Tuning a minibinder against a diguanylate cyclase domain

The starting design is a 63-residue minibinder directed at a diguanylate cyclase domain-containing protein from Castellaniella sp. All structures and binding effects described here are computed predictions rather than measurements.

Target sequence: MQGHVLLLDLDRFKPVNDTFGHAAGDEVLRTVAQRLLACVRDSDTVVRLGGDEFAIVAPSTVEASDADALVTRIQQALTRSIPWRDTPIRIAPSIGLMRFDRDDCAATALLRADADMYRAKAMSRKPRP

Starting binder: QLHFPPPIIWMKNRGRGPDDPIKLEELDDGWTRPPTRIIAELYRRRMRRRLRREEEEEEEERQ

Folding the sequences together gives this model.
Amino acid sequence: MQGHVLLLDLDRFKPVNDTFGHAAGDEVLRTVAQRLLACVRDSDTVVRLGGDEFAIVAPSTVEASDADALVTRIQQALTRSIPWRDTPIRIAPSIGLMRFDRDDCAATALLRADADMYRAKAMSRKPRP
Amino acid sequence: QLHFPPPIIWMKNRGRGPDDPIKLEELDDGWTRPPTRIIAELYRRRMRRRLRREEEEEEEERQ
């Protein structure tokens, strides 16, 4: 089995909690999970690793172009505002990619994904917790 | 040390939506399937990164 792992975190998530409270942050996280599930196929797994960090293990993305299409769908889905009472909350993901197959060492694959995520964030520094 | 809650897992092919996630221990396949091993390693790396960052913040506050 081949595919890609996507590592995601939400840009500027801490200010959502700070501005609108923890209930708003929880609704953002719930909505993100819902939208990620809508972007993936039956064979894919969505994970919240903790805080504002998510991962997708996506064997449905055999080719790099499949992974790129999934990244685009996720970016589009998460660009839509998230309703919170009478205020739309806006977030954006930072997404890293890692290819895997059945014989890949998981540690090696994760090192590649960290490097890709770092490069994807070059324009926007990750907020400190 | 800080408590790190376990990851929350959603598998679309098991009919579970965002309000009915799977806990990592419920994937008890001996940690041998690629999705389970990848998830466990991602979580382990996250825990190490968070712990290291919190140690750095504590050191900075002392200075």
């Amino acid at each position: 089995m081949q595919g890609h792992v996507l590592l995601l975190d939400l840009d500027r998530f801490k200010p959502v909690n700070d501005t609108f409270g923890h209930a708003a942050g929880d609704e953002v996280l719930r909505t993100v999970a819902q939208r990620l599930l809508a972007c993936v196929r039956d064979s894919d797994t969505v994970v919240r690793l903790g805080g504002d960090e998510f991962a997708i293990v996506a064997p449905s993305t055999v080719e790099a172009s499949d992974a790129d299409a999934l990244v685009t769908r996720i970016q589009q889905a998460l660009t839509r505002s998230i309703p919170w009472r009478d205020t739309p909350i806006r977030i954006a993901p930072s997404i890293g990619l890692m290819r895997f197959d059945r014989d890949d060492c998981a540690a090696t694959a994760l090192l590649r994904a960290d490097a890709d995520m770092y490069r994807a964030k070059a324009m926007s520094r990750k907020p400190r917790p | 040390q800080l408590h790190f809650p376990p990851p929350i897992i959603w598998m679309k092919n098991r009919g579970r939506g965002p309000d009915d996630p799977i806990k990592l221990e419920e994937l008890d396949d001996g940690w041998t399937r690629p999705p389970t091993r990848i998830i466990a390693e991602l979580y382990r790396r996250r825990m190490r990164r968070r712990l290291r960052r919190e140690e750095e913040e504590e050191e900075e506050e002392r200075q």

A short binder strand runs alongside a target strand, with backbone hydrogen bonds from Ile8 and Trp10 to the target's Arg48 and Val46. The following loop meets the target around Leu37 and Asp42. The binder's helix lays Ile38, Ile39 and Leu42 on a hydrophobic patch, then presents arginines to the target's Glu53 and Asp114. Each round makes its swaps in the binder, starting from the current lead, the best design so far.

Round 1. In the binder's helix, Arg46 lies against the target's Leu49, hydrogen-bonds to the Gly50 backbone and forms a salt bridge with Glu53. How does R46L affect the computed thermodynamic favourability of binding?

Prediction: It goes down, and the starting design remains the lead. The variant cannot be placed on the target with confidence. Leucine may be too short to cover the surface that arginine spans.

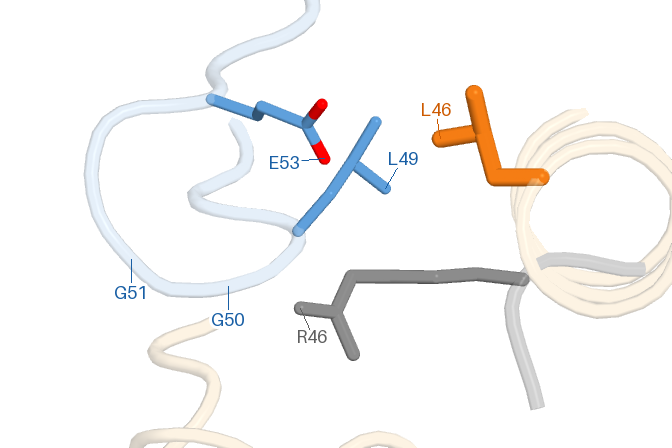
R46L beside the target's Leu49, Gly50, Gly51 and Glu53, with the old side chain gray, the new one orange and target residues blue. Dashes in these pictures mark polar contacts in a single prediction; some don't hold up in repeat predictions, and the text doesn't count them.

Round 2. The binder's loop residue Pro18 rests on Gln34 and Leu37 in a target helix. What consequence is P18K expected to have for binding?

Prediction: Essentially none, and the swap is not kept. Lysine finds no lasting partner, which suggests that proline's contacts contribute little in this design.

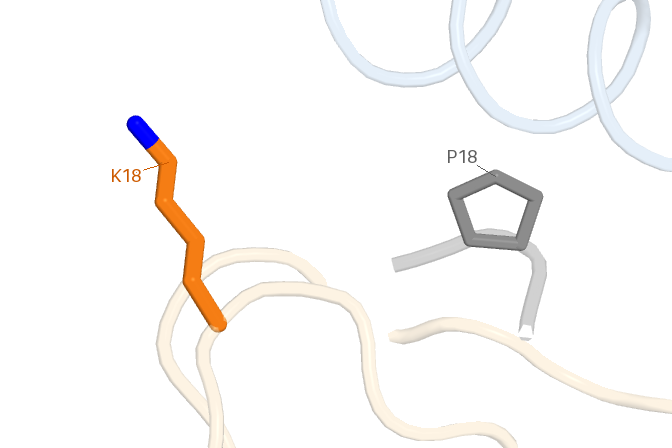
P18K, with the old binder laid onto the new pose and no target residue near enough to draw.

Round 3. The binder's Arg46 still spans the target's Leu49, Gly50 and Glu53. How would you describe the impact of R46Y on predicted binding?

Prediction: Positive, most likely, and Tyr46 is carried forward. It covers the same residues without the salt bridge or hydrogen bond, and the binder's Pro6 now also reaches the target's Gly50. Glycine leaves the backbone exposed, so a broad, flat ring may fit there well enough to outweigh the lost charge pair.

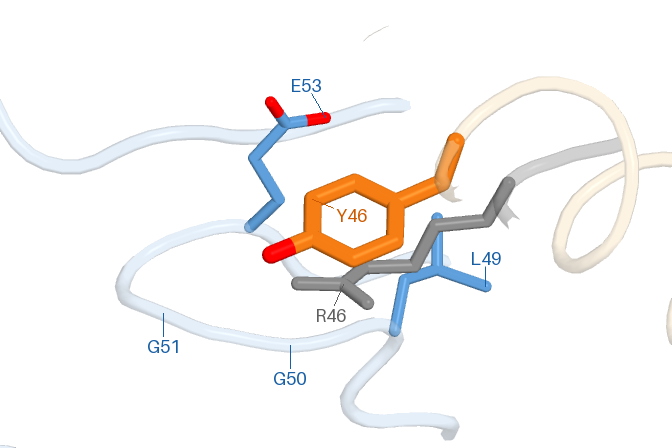
R46Y with the target's Leu49, Gly50, Gly51 and Glu53.

Round 4. On the binder's strand, Trp10 contacts the target's Ala33, Leu37, Val46, Val47 and Arg48, while the binder's helical Glu54 has no regular partner. Is the variant with W10Y and E54A predicted to bind less or more avidly than the current lead?

Prediction: More avidly, and both swaps are kept. Tyr10 retains the target's Ala33, Leu37 and Val46, backbone bond included, and Ala54 stays clear of the target. The binder's Pro18 gains the target's Ala33, but Pro6 loses Gly50 and Arg49 loses the target's Tyr118. These contacts do not explain the gain, and neither swap can be credited alone.

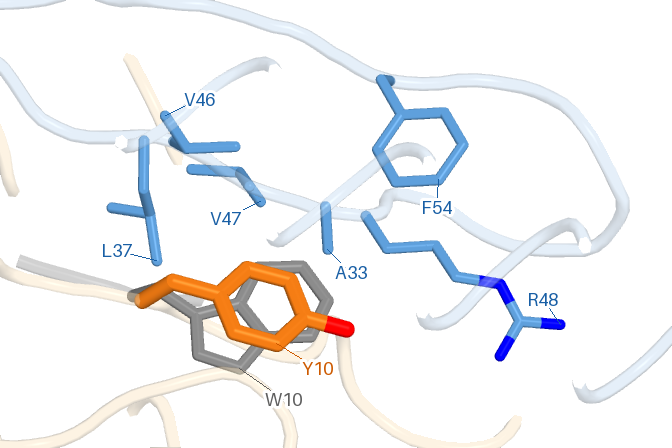
W10Y among the target's Ala33, Leu37, Val46, Val47, Arg48 and Phe54.

Round 5. Met11, just past the binder's strand, only grazes the target's Leu37 and Thr45. How does M11R affect the modelled favourability of binding?

Prediction: It is about the same, so Met11 stays. Arginine hydrogen-bonds to the target's Thr45 and the backbone of Asp42 and Asp44. Such bonds may only just repay the cost of displacing water and immobilising a flexible side chain.

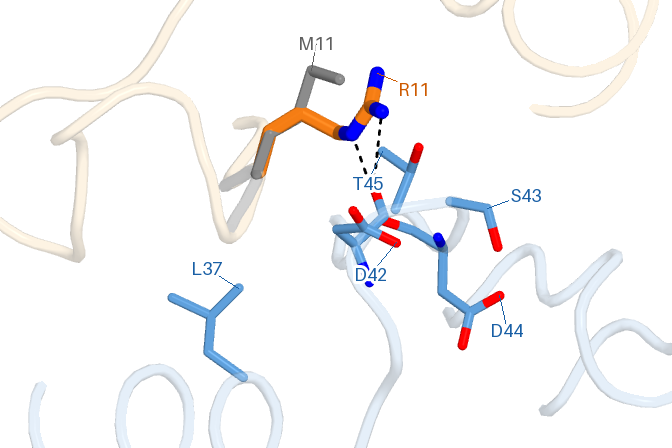
M11R near the target's Leu37, Asp42, Ser43, Asp44 and Thr45.

Round 6. On the binder's strand, Ile9 leans on the target's Val47, and Tyr10 on Ala33, Leu37 and Val46. What do I9V and Y10L together do to predicted binding?

Prediction: Binding becomes weaker, and both are dropped. Leu10 keeps tyrosine's partners and the binder's Ile38 gains the target's Val5, but Val9 merely brushes the target strand. Smaller side chains plausibly fill this surface less well, though the blame cannot be divided.

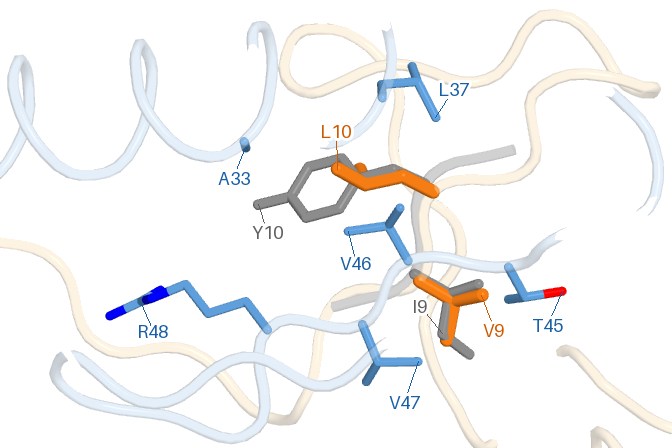
I9V and Y10L with the target's Ala33, Leu37 and Thr45 through Arg48.

Round 7. Arg50, in the binder's helix, has no persistent contact with the target. What is the expected impact of R50K on binding?

Prediction: Negligible, most likely, and the lead is unchanged. Lysine preserves the charge and only skims the target's Glu53, consistent with a peripheral position.

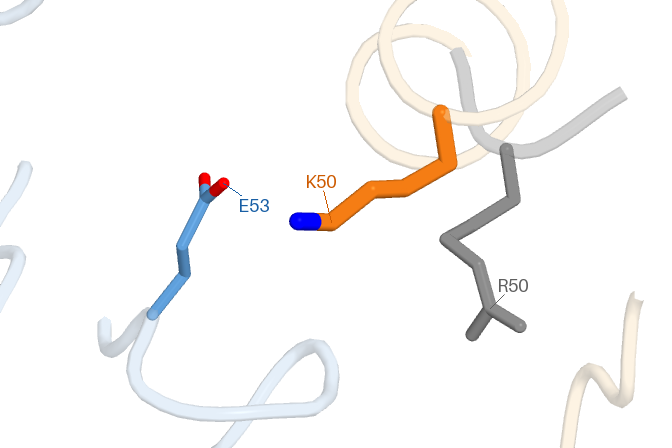
R50K near the target's Glu53.

Round 8. The binder's helical Leu42 nestles among the target's Val5, Leu7, Leu49 and Leu110. Should the L42M variant bind less or more avidly than the current lead?

Prediction: Less avidly, so Leu42 stays. Methionine keeps those neighbours and adds the target's Ala55, so lost contacts are not the explanation. Branched, less flexible leucine may simply match this hydrophobic pocket better.

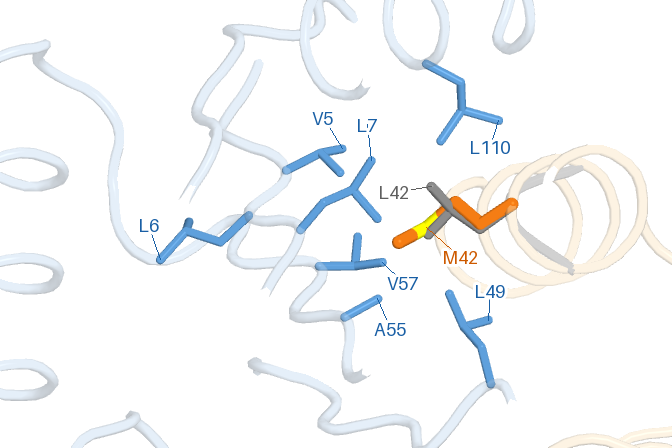
L42M among target residues including Val5, Leu7, Leu49, Ala55 and Leu110.

Round 9. Gly17, in the binder's loop, makes glancing contact with the target's Leu37. How does the computed favourability of binding respond to G17R?

Prediction: It is largely unaffected, and the swap is set aside. Arginine settles on nothing. The binder's Asp19 gains the target's Arg30 while Pro18 loses Ala33, so the loop seems to trade one minor contact for another.

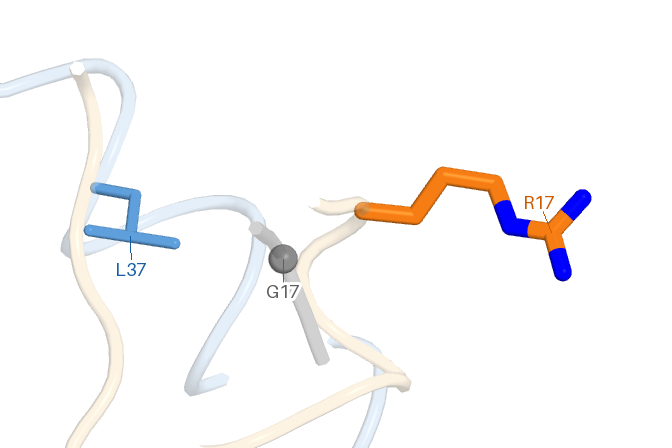
G17R near the target's Leu37.

Round 10. The binder's helical Glu41 sits against Ala106 and Leu110 in a target helix. What consequence does E41F have for modelled binding?

Prediction: Hardly any, and Glu41 is retained. Phenylalanine touches the target's Leu110 and Leu111 instead. The ring suits those leucines chemically, but may bury too little extra surface to matter.

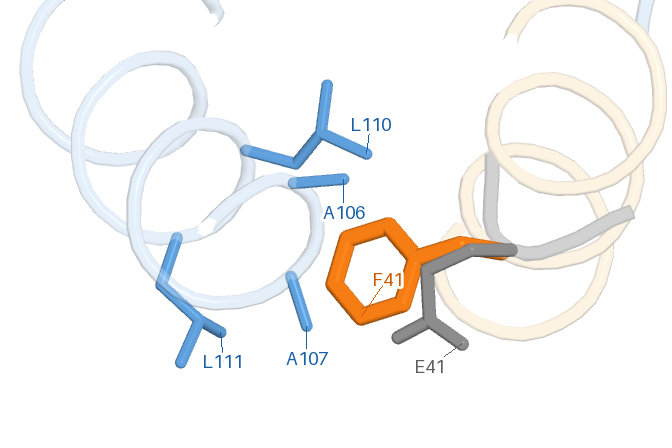
E41F with the target's Ala106, Ala107, Leu110 and Leu111.

Round 11. In the binder's helix, Arg45 hydrogen-bonds to the target's backbone at Ala107 and Leu110 and forms a salt bridge with Asp114. Tyr46 covers the target's Leu49, Gly50 and Glu53. How would you describe the predicted impact of R45L with Y46F?

Prediction: Negative, most likely, and neither is kept. Phe46 preserves tyrosine's contacts. Leu45 meets the target's Leu110, Leu111 and Asp114 without polar bonds, and the binder's Leu42 loses the target's Leu7. Losing arginine's bonds is a plausible cause, but the missing tyrosine hydroxyl could also matter.

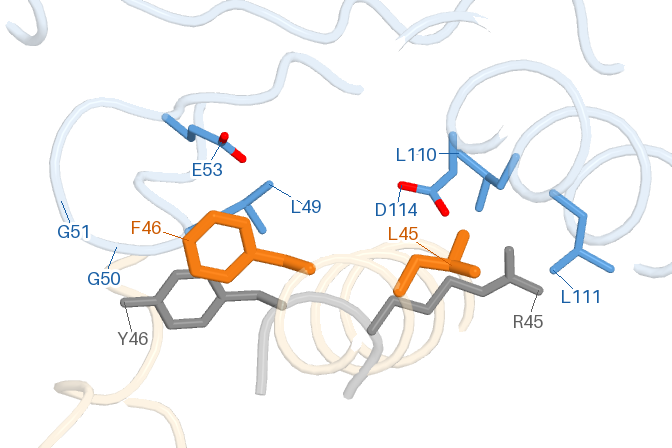
R45L and Y46F with target residues including Leu49, Gly50, Glu53, Leu110, Leu111 and Asp114.

Round 12. The binder's Pro18 touches the target's Ala33 and Gln34, while Tyr46 rests on Leu49, Gly50 and Glu53. Is the variant with P18A and Y46L expected to bind less or more avidly than the current lead?

Prediction: Far less avidly, and both are discarded. No reliable binding arrangement emerges. This echoes the earlier leucine at position 46, although this round cannot separate the swaps.

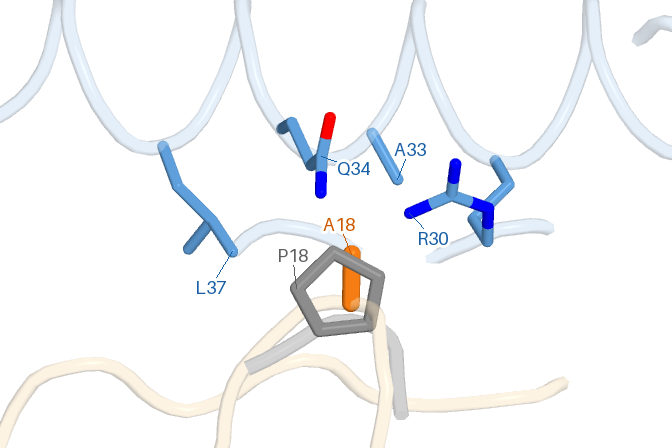
P18A near the target's Arg30, Ala33, Gln34 and Leu37.

Round 13. With the binder's Pro18 left in place and Tyr46 again on the target's Leu49, Gly50 and Glu53, how does Y46L alone affect the computed favourability of binding?

Prediction: It goes down, so Tyr46 stays. Leucine holds only the target's Leu49 and the binder shifts, bringing its Pro35 to the target's Met1 and its Arg50 into a salt bridge with Glu53. Position 46 apparently needs more reach. The steeper fall in round 12 suggests that P18A adds harm once this anchor is weakened.

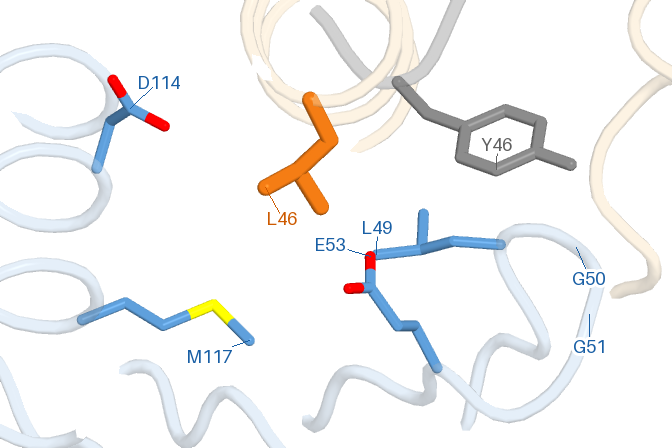
Y46L with the target's Leu49, Gly50, Gly51, Glu53, Asp114 and Met117.

Round 14. Ile8, on the binder's strand, engages the target's Arg48 through a backbone hydrogen bond alone. What consequence is I8E expected to have for binding?

Prediction: Binding becomes much stronger, and Glu8 joins the lead. It keeps the backbone bond and adds a salt bridge to Arg48. The binder's Tyr10 now touches that arginine too, while its Asn13 gains a hydrogen bond to the target's Asp42 backbone and its Arg49 a salt bridge to Asp114. Pairing opposite charges across aligned strands probably steadies the wider interface.

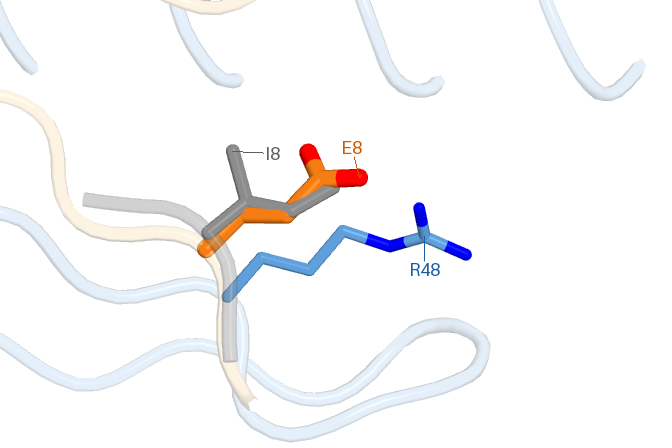
I8E beside the target's Arg48.

Round 15. In this lead, the binder's Arg50 still lacks a regular partner. What impact does R50K now have on predicted binding?

Prediction: Negligible, most likely, and Arg50 remains. Lysine forms a salt bridge with the target's Glu53 this time, but a charge pair at the edge of an interface may be too exposed to add much.

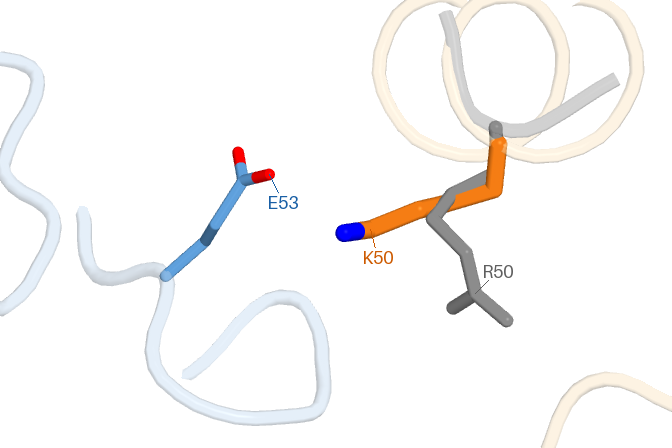
R50K beside the target's Glu53.

Round 16. In the binder's loops, Met11 lightly touches the target's Leu37 and Thr45, and Gly30 has no settled contact. Is the variant with M11R and G30A predicted to bind less or more avidly than the current lead?

Prediction: Less avidly, and neither is adopted. Arg11 again bonds to the target's Asp42, Asp44 and Thr45, and Ala30 stays off the target, but the binder's Asn13 loses its hydrogen bond to Asp42. Arg11 might compete with Asn13, or alanine might strain a loop that needs glycine. M11R was neutral only in an earlier lead, so the cause remains open.

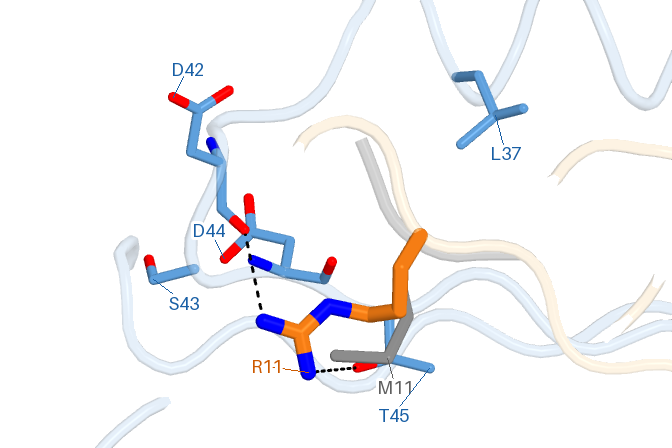
M11R with the target's Leu37, Asp42, Ser43, Asp44 and Thr45.

The best design overall comes from round 14 and carries I8E, W10Y, R46Y and E54A. It is predicted to bind far better than the start, with a confidently modelled interface.

Final binder: QLHFPPPEIYMKNRGRGPDDPIKLEELDDGWTRPPTRIIAELYRRYMRRRLRRAEEEEEEERQ

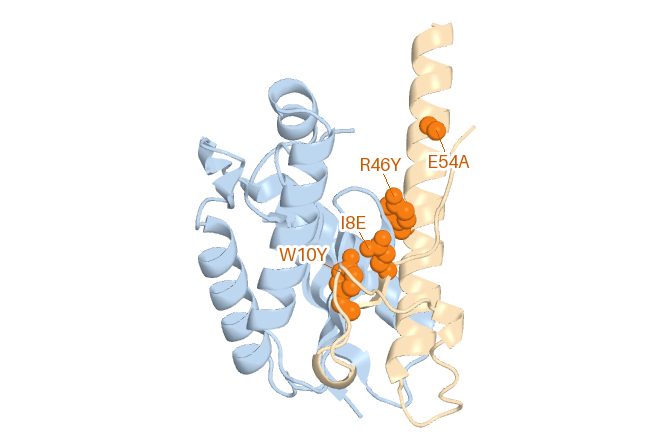
The whole final complex, with the target pale blue, the binder pale orange and side chains that differ from the start as orange spheres.

What does this target want from a binder? The predictions favour a strand paired with the target's Val46 and Arg48, with glutamate at binder position 8 to meet that arginine. Isoleucine at 9 and an aromatic ring at 10 are worth keeping, though neither was changed alone.

Along the binder's helix, they favour leucine at 42 in the hydrophobic patch, supported by Ile38 and Ile39, and tyrosine at 46 across the target's Leu49, Gly50 and Glu53. Binder arginines at 45 and 49 supply polar contacts, to the target's helical backbone and to its Glu53 and Asp114 respectively.

The predictions argue against leucine at binder position 46, methionine at 42, shrinking 9 and 10 together, and combining R45L with Y46F or M11R with G30A. The single swaps tried at 11, 17, 18, 41 and 50 bring no clear computed benefit, even when they add hydrogen bonds or a salt bridge.